# A nanobody against the copper chaperone PCu(A)C

The nanobody covers a methionine-rich stretch of β-strands and neighbouring loops on PCu(A)C, a copper chaperone from Oxalobacteraceae. All structures and binding effects here are computed, not measured.

Target: MSLRSVSLFFCALAISVSAHAHEYTVGALHIGHPHARATVPGQPSGGAFLSIENTGKDADKLISVSTPAAKSAEIHTMSMDGNVMKMREVGEIALAPAATVDMKPGNGYHIMLIGLTQPLKAGDKFPLTLTFQKAGKIEVSVSVTDMSGKSPEAMHQH

Starting binder: DVQLVESGGGSVQAGGSLRLSCAASGKTISDYIMGWFRQAPGKEREGVAAGFDIIAGTYYADSVKGRFTVSLDNAENTVYLQMNSLKPEDTALYYCAAVSPLKFKEFTEGNFQYWGQGTQVTVSS

A model of the two together, with the target as the first chain:
């Protein structure tokens, strides 16, 4: 269903106001701003980002991610161990009460999209399913954004 | 296989600048972690800076942070290292290297799969 068609049929829950930033709720978990960077032709992998806030009193965990936009999806983290940068797949993300996990382009957590089925073009959307240990599954719509800022520290600086 | 060729090395006085280039062929740089390493005489090869375009990630060694900038140009399939405020201790053979993000674990020499031949940077006091 096109975004325009969805806007024509929505009249309740404010989610029918399709111009809003995509926000999602499952149980006490609030998921915000699911987005991905556009890819260049022939690029086999992509990156996706979102935020998760646990507003509840119980801990939860993000235990898997999946999408038809790629052959597989993995949760990765980048961190410094002393003076050495490391990246690894994590099996889960803990969501303590009142915690916020914020995946942004750059260092930190991100979702690696492995074996893209088609290029990710700016303005496109694709589904991503998040599976939480307690809250269960939710499907979010990932918005593909421009590749501007190829090196965030270096862009437009001298 | 991706092939890497560095250029832009040379001699400068302390405080000067150089821009290194790493032209890639065979594969696109967009699906790799691209790294710059350097080896001074009598020292081990050390990581200097890295770029990972998929997540817009960058890394810099503490000794170069604020002076060096890595950037990736997907249209030219080229990685750059802008080196400003150069010091004599930056004198080294500089290497471009690449690794698949799926194989990357840490920014050390042993984790990188593909290497250029190196370009010499000499900084005189």
């Amino acid at each position: 269903m096109s975004l325009r068609s969805v806007s024509l049929f929505f009249c309740a829950l404010a989610i029918s106001v399709s111009a809003h930033a995509h926000e999602y709720t499952v149980g006490a978990l609030h998921i915000g701003h699911p987005h991905a960077r556009a890819t260049v032709p022939g690029q086999p992998s992509g990156g996706a980002f979102l935020s998760i806030e646990n507003t509840g009193k119980d801990a939860d965990k993000l235990i898997s991610v999946s999408t038809p936009a790629a052959k597989s999806a993995e949760i990765h983290t980048m961190s410094m161990d002393g003076n050495v940068m490391k990246m690894r797949e994590v099996g889960e993300i803990a969501l303590a009460p009142a915690a916020t996990v914020d995946m942004k382009p750059g260092n930190g957590y991100h979702i690696m999209l492995i074996g893209l089925t088609q290029p990710l073009k700016a303005g496109d959307k694709f589904p991503l399913t998040l599976t939480f240990q307690k809250a269960g599954k939710i499907e979010v719509s990932v918005s593909v954004t421009d590749m501007s800022g190829k090196s965030p520290e270096a862009m437009h600086q001298h | 296989d991706v092939q890497l060729v560095e250029s832009g090395g040379g001699s400068v006085q302390a405080g000067g600048s150089l821009r290194l280039s790493c032209a890639a062929s065979g594969k696109t740089i967009s699906d790799y972690i691209m790294g710059w390493f350097r080896q001074a005489p009598g020292k081990e090869r050390e990581g200097v800076a890295a770029g990972f375009d998929i997540i817009a990630g960058t890394y810099y060694a503490d000794s170069v942070k604020g002076r060096f900038t890595v950037s990736l140009d997907n249209a030219e399939n080229t990685v750059y290292l802008q080196m400003n405020s150069l010091k004599p201790e930056d004198t080294a053979l500089y290497y471009c290297a690449a690794v698949s993000p799926l194989k990357f674990k840490e920014f050390t020499e042993g984790n990188f799969q593909y290497w250029g031949q190196g370009t010499q940077v000499t900084v005189s006091s």

Numbering is sequential along each chain, with no antibody scheme. Every mutation is in the binder, and each variant is compared with the parent, the best design so far.

## 1. I54L, T58I, L102I, F107L

Flag on I54L, T58I, L102I and F107L: a large predicted affinity loss. In the parent, CDR2's Ile54 rests on target Ser45 and Gly46, and Thr58 grazes target Asn107. CDR3's Leu102 and Phe107 meet target Ile114 and Met85, respectively. The variant has no reliable pose, and no single mutation can be blamed.

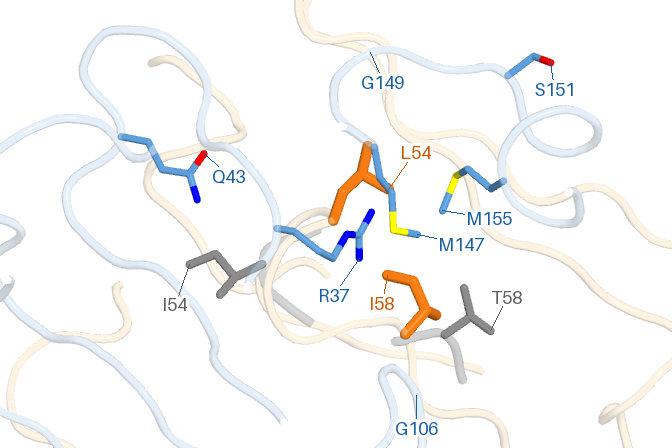
I54L and T58I near target Arg37, Gln43 and Gly106, with old side chains gray, new ones orange and target residues blue. In every panel, a dashed line is a polar contact in that particular model; the text counts only contacts that most of the models share.

## 2. F107D

Given F107D, the binder is expected to bind much worse. Binder Phe107 lies against target Met85, and their backbones hydrogen-bond. Aspartate leaves no dependable pose, probably because a short, charged side chain suits this greasy contact poorly.

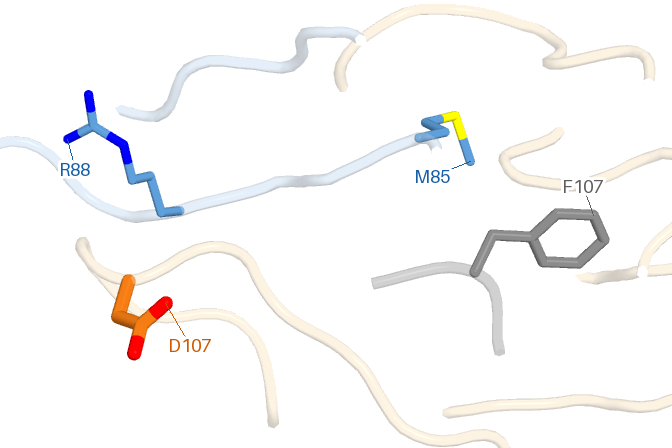
F107D, laid onto the parent's pose, near target Met85 and Arg88.

## 3. F52T

The predicted interaction suffers badly with F52T. CDR2's Phe52 touches target Met87 and Met112, whereas threonine holds no lasting contact. Methionines pack well against aromatic rings, and threonine is probably too short to reach them.

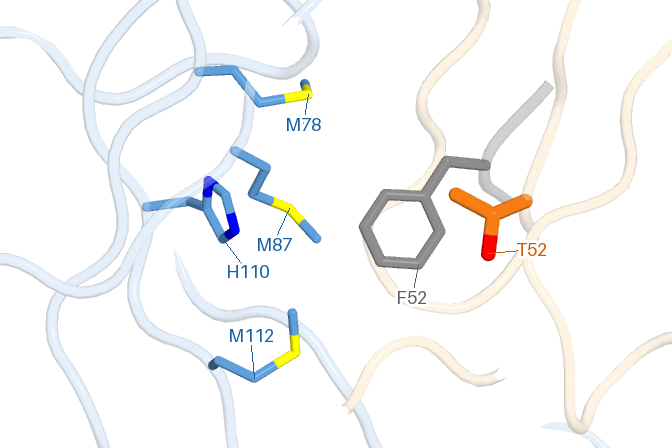
F52T near target Met87 and Met112.

## 4. T28V

T28V makes predicted binding stronger. CDR1's Thr28 has no stable partner, but valine nestles against target Val40 and Gln43. Binder Ser30 and Asp31 also gain contacts with target Gln43, and Asp31 bonds to the target's Ser45 backbone. Swapping a hydroxyl for a methyl may help seat CDR1. This variant becomes the parent.

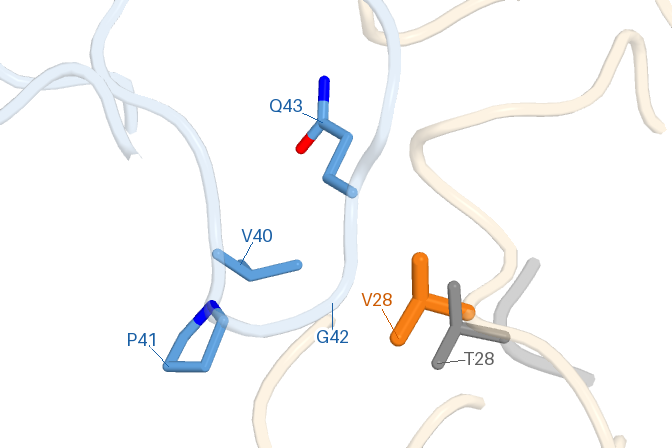
T28V beside the target loop from Val40 to Gln43.

## 5. I55V, A56S, F104Y, E106D

Together, I55V, A56S, F104Y and E106D are predicted to be strongly affinity-reducing. In CDR2, Val55 keeps target Phe49 and His110 but loses Met78 and the Gly106 backbone bond. In CDR3, the shorter Asp106 loses the salt bridge to target Lys86. New hydrogen bonds, from Ser56 to target Arg37 and Tyr104 to the target's Met85 backbone, apparently do not compensate.

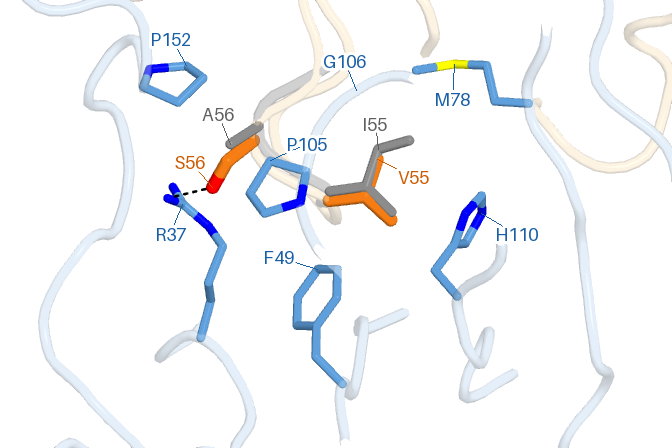
I55V and A56S near target Arg37, Phe49, Met78 and His110.

## 6. I54A

Flag on I54A: a large predicted affinity loss. The parent's Ile54 spans target Ser45, Gly46 and Met112. Alanine keeps only Gly46 and adds a backbone bond to target Gly47, while binder Val28 leaves the target loop. Isoleucine's bulk may help position CDR1.

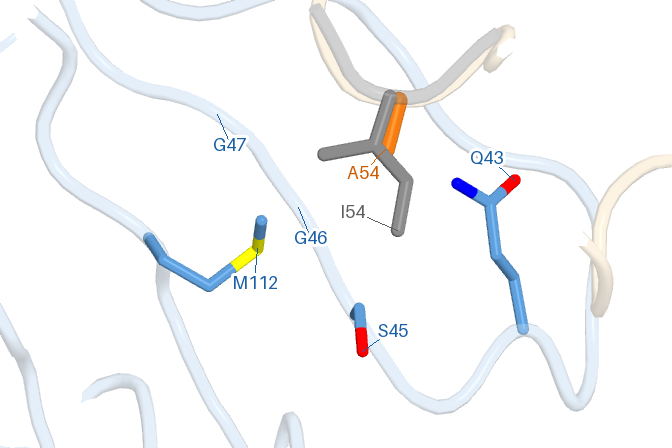
I54A near target Ser45, Gly46, Gly47 and Met112.

## 7. A56G

With A56G, the binder is predicted to bind worse. Either residue only brushes target Arg37 and Pro105, but binder Ile55 loses its backbone bond to target Gly106, and CDR1 loses some packing. Glycine's flexibility may loosen CDR2.

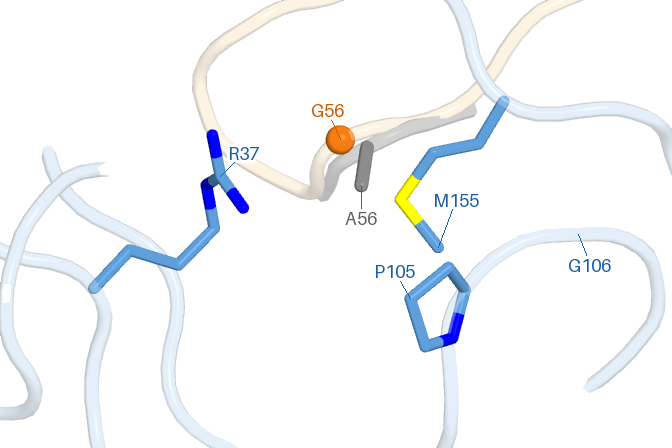
A56G near target Arg37, Pro105 and Gly106.

## 8. I54M

The modelled interaction suffers greatly with I54M. Methionine keeps target Met112 and gains the Gly47 backbone bond, but gives up Ser45 and Gly46. Binder Val28 and Ser30 lose their hold on the target loop. Hydrophobicity alone seems insufficient here.

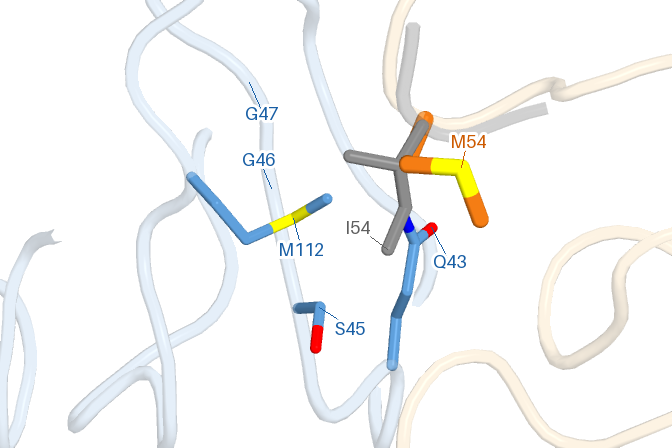
I54M near target Ser45, Gly46 and Met112.

## 9. S30N, D31A, F52L, L102M

S30N, D31A, F52L and L102M make predicted binding much weaker. In CDR1, Asn30 touches target Gln43 without serine's hydrogen bond, and Ala31 forfeits aspartate's bonds to target Ser45. Binder Leu52 keeps target Met87 but loses Met112, while Met102 still meets target Ile114. Any of these losses could contribute.

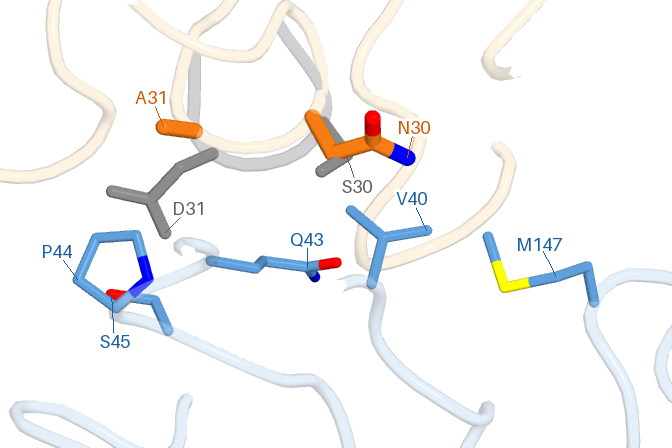
D31A and S30N near target Gln43, Pro44 and Ser45.

## 10. I33L, I54V, G57L, F104Y

The variant with I33L, I54V, G57L and F104Y is predicted to be affinity-reducing. CDR1's position 33 stays marginal. CDR2's Leu57 newly reaches target Met78 and Met85, and CDR3's Tyr104 bonds to that Met85's backbone. However, the smaller Val54 loses target Met112, and binder Val28 and Ser30 disengage, which may outweigh the gains.

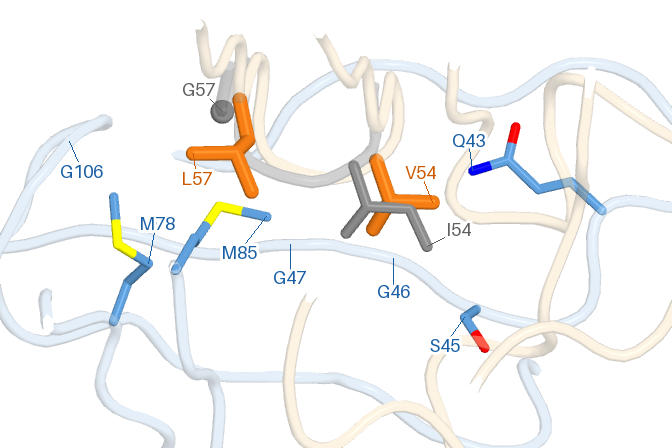
I54V and G57L near target Ser45, Gly46, Met78 and Met85.

## 11. I54S

Flag on I54S: a large predicted affinity loss. Serine gains hydrogen bonds to target Gln43 and the backbones of Ser45 and Gly47, but loses Met112. Binder Val28 again loses its contacts. Polar bonds seem a poor substitute for isoleucine's fit.

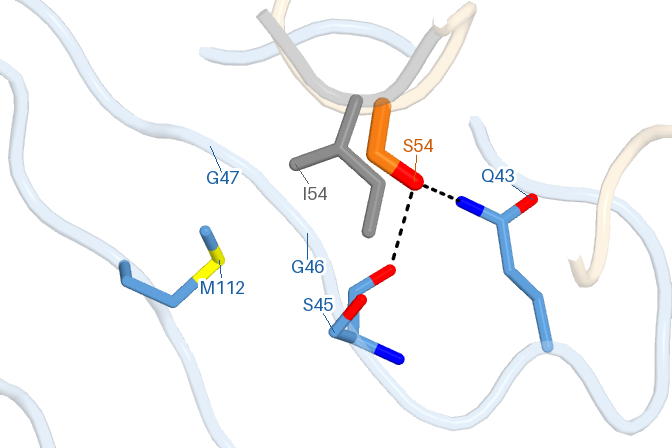
I54S near target Gln43, Ser45, Gly47 and Met112.

## 12. S30N, I54Y, T58I, F107M

Given S30N, I54Y, T58I and F107M, the binder is expected to bind worse. Tyr54 hydrogen-bonds to target His110 but leaves Ser45. Binder Asn30 packs against the target loop without serine's hydrogen bond, and Val28 disengages. Binder Ile58 has no steady partner, while Met107 preserves phenylalanine's contacts with target Met85. Individual effects cannot be separated.

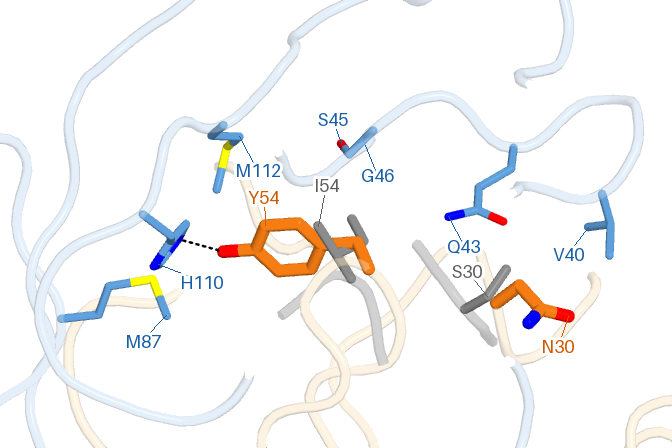
I54Y and S30N near target Val40, Gln43 and His110.

## 13. D31E, D53N, Y59F, F104L

The predicted interaction suffers severely with D31E, D53N, Y59F and F104L. Glu31 loses aspartate's bonds to target Ser45. In CDR2, Asn53 loses both the salt bridge and the backbone bond to target Arg37. Phe59, lacking a hydroxyl, no longer bonds to the target's Asn83 backbone. CDR3's Leu104 only skims target Met87. Seemingly conservative mutations thus strip contacts from every CDR.

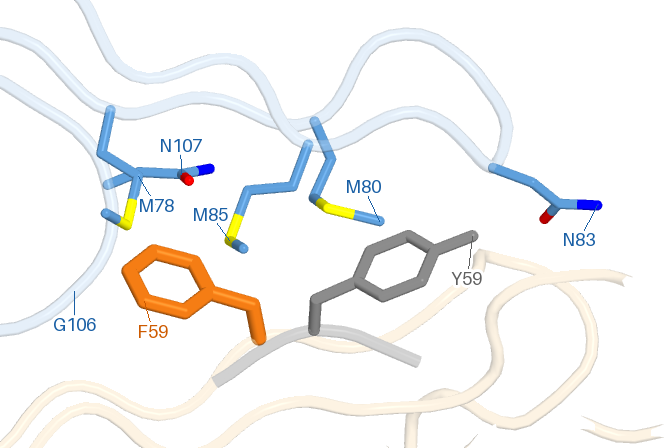
Y59F near target Met78, Met80, Asn83 and Met85.

## 14. L102V

L102V leaves predicted binding about the same, and the parent stays. Like leucine, valine packs against target Ile114, although binder Pro101 loses target Met112. A smaller aliphatic side chain appears sufficient at this CDR3 position.

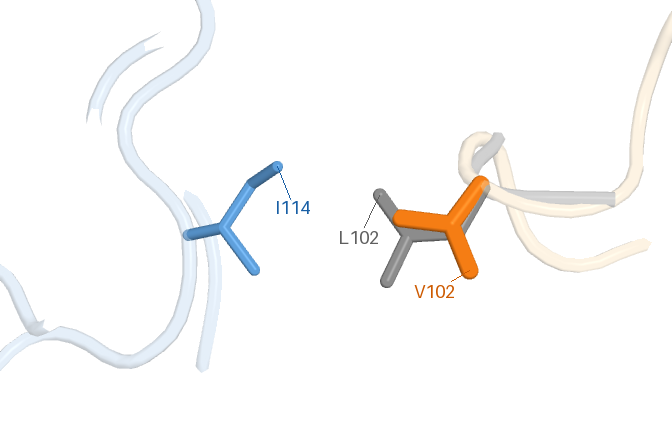
L102V beside target Ile114.

## 15. F52L, F104M, F107Y, T108S

The combination of F52L, F104M, F107Y and T108S is predicted to be strongly affinity-reducing, and no trustworthy pose emerges. The parent's phenylalanines cover target Met85, Met87 and Met112, while CDR3's Thr108 has no regular partner. Changing these rings together may spoil the fit.

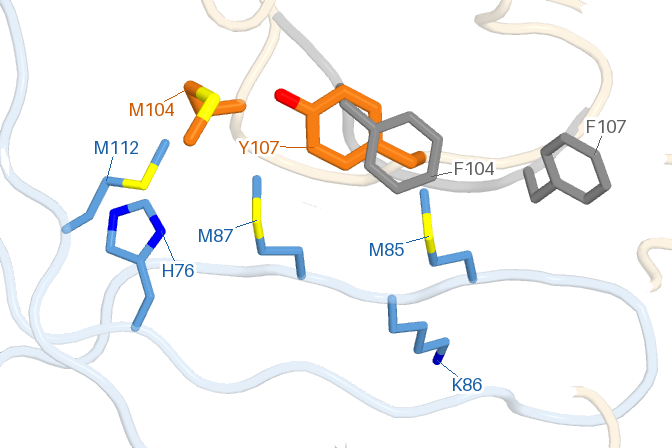
F104M and F107Y near target Met85, Lys86 and Met87.

## 16. I54W

Flag on I54W: a large predicted affinity loss. Tryptophan keeps target Gly46 and Met112, loses Ser45 and reaches Met87, which binder Phe52 gives up. The pose shifts and CDR1 loses contacts, suggesting that the ring is too bulky.

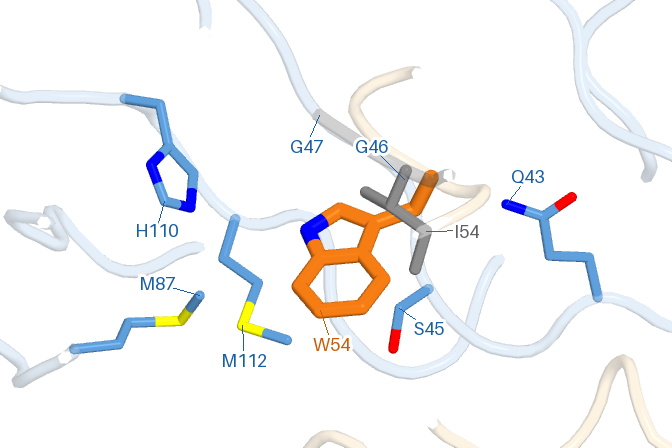
I54W near target Gly46, Met87 and Met112.

## 17. S30A, D53A, G57A, K105R

With S30A, D53A, G57A and K105R, the binder is predicted to bind better. CDR2's Ala57 packs against target Met78 and Gly106, where glycine hardly made contact. Ala53 loses the salt bridge to target Arg37 but keeps the backbone bond, and Ala30 gives up the bond to target Gln43. CDR3's Arg105 retains lysine's backbone pairing with target Met87. Binder Val28 gains target Gly42, and framework Leu72 gains target Met155. Added packing may explain the result, but no mutation is isolated. All are carried forward.

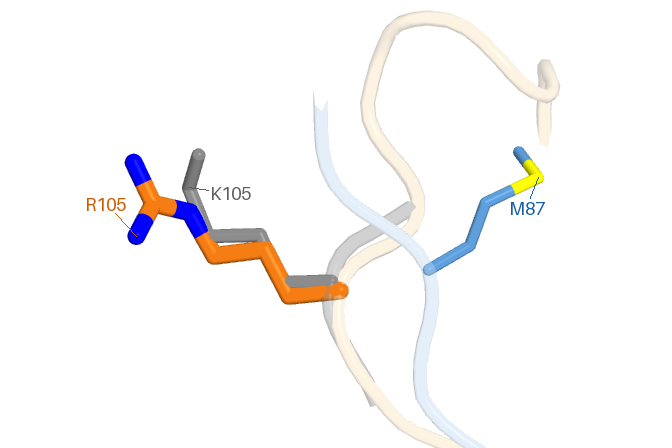
K105R beside target Met87.

## The final design

The best design combines T28V, S30A, D53A, G57A and K105R. It has a confidently modelled interface and is predicted to bind far better than the start.

Final binder: DVQLVESGGGSVQAGGSLRLSCAASGKVIADYIMGWFRQAPGKEREGVAAGFAIIAATYYADSVKGRFTVSLDNAENTVYLQMNSLKPEDTALYYCAAVSPLKFREFTEGNFQYWGQGTQVTVSS

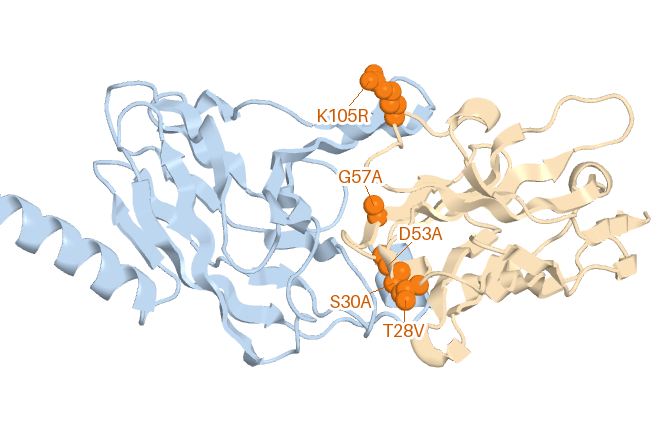
The final complex, with target pale blue, binder pale orange and side chains that differ from the start as orange spheres.

## What this target wants

The predictions favor hydrophobic cover for the target's methionines: binder Phe52 on Met87 and Met112, and Phe107 on Met85. At binder position 54 they favor isoleucine, lying across target Ser45, Gly46 and Met112. Smaller, polar, unbranched and bulkier replacements, tested alone, all fare much worse. Beside the target loop, valine is preferred to threonine at binder position 28, while position 102 accepts leucine or valine.

Combined mutations give weaker support for keeping binder Ile55 and Phe104 as hydrophobic contacts and for adding Ala57. The same goes for the polar links from binder Asp31, Tyr59 and Glu106 to target Ser45, Asn83 and Lys86, respectively. Backbone pairing with target Met85, Met87 and Gly106 persists in the best design, whereas the salt bridge to target Arg37 appears dispensable.

The predictions argue against threonine at binder position 52, aspartate at 107, glycine at 56, and trading close packing for extra hydrogen bonds.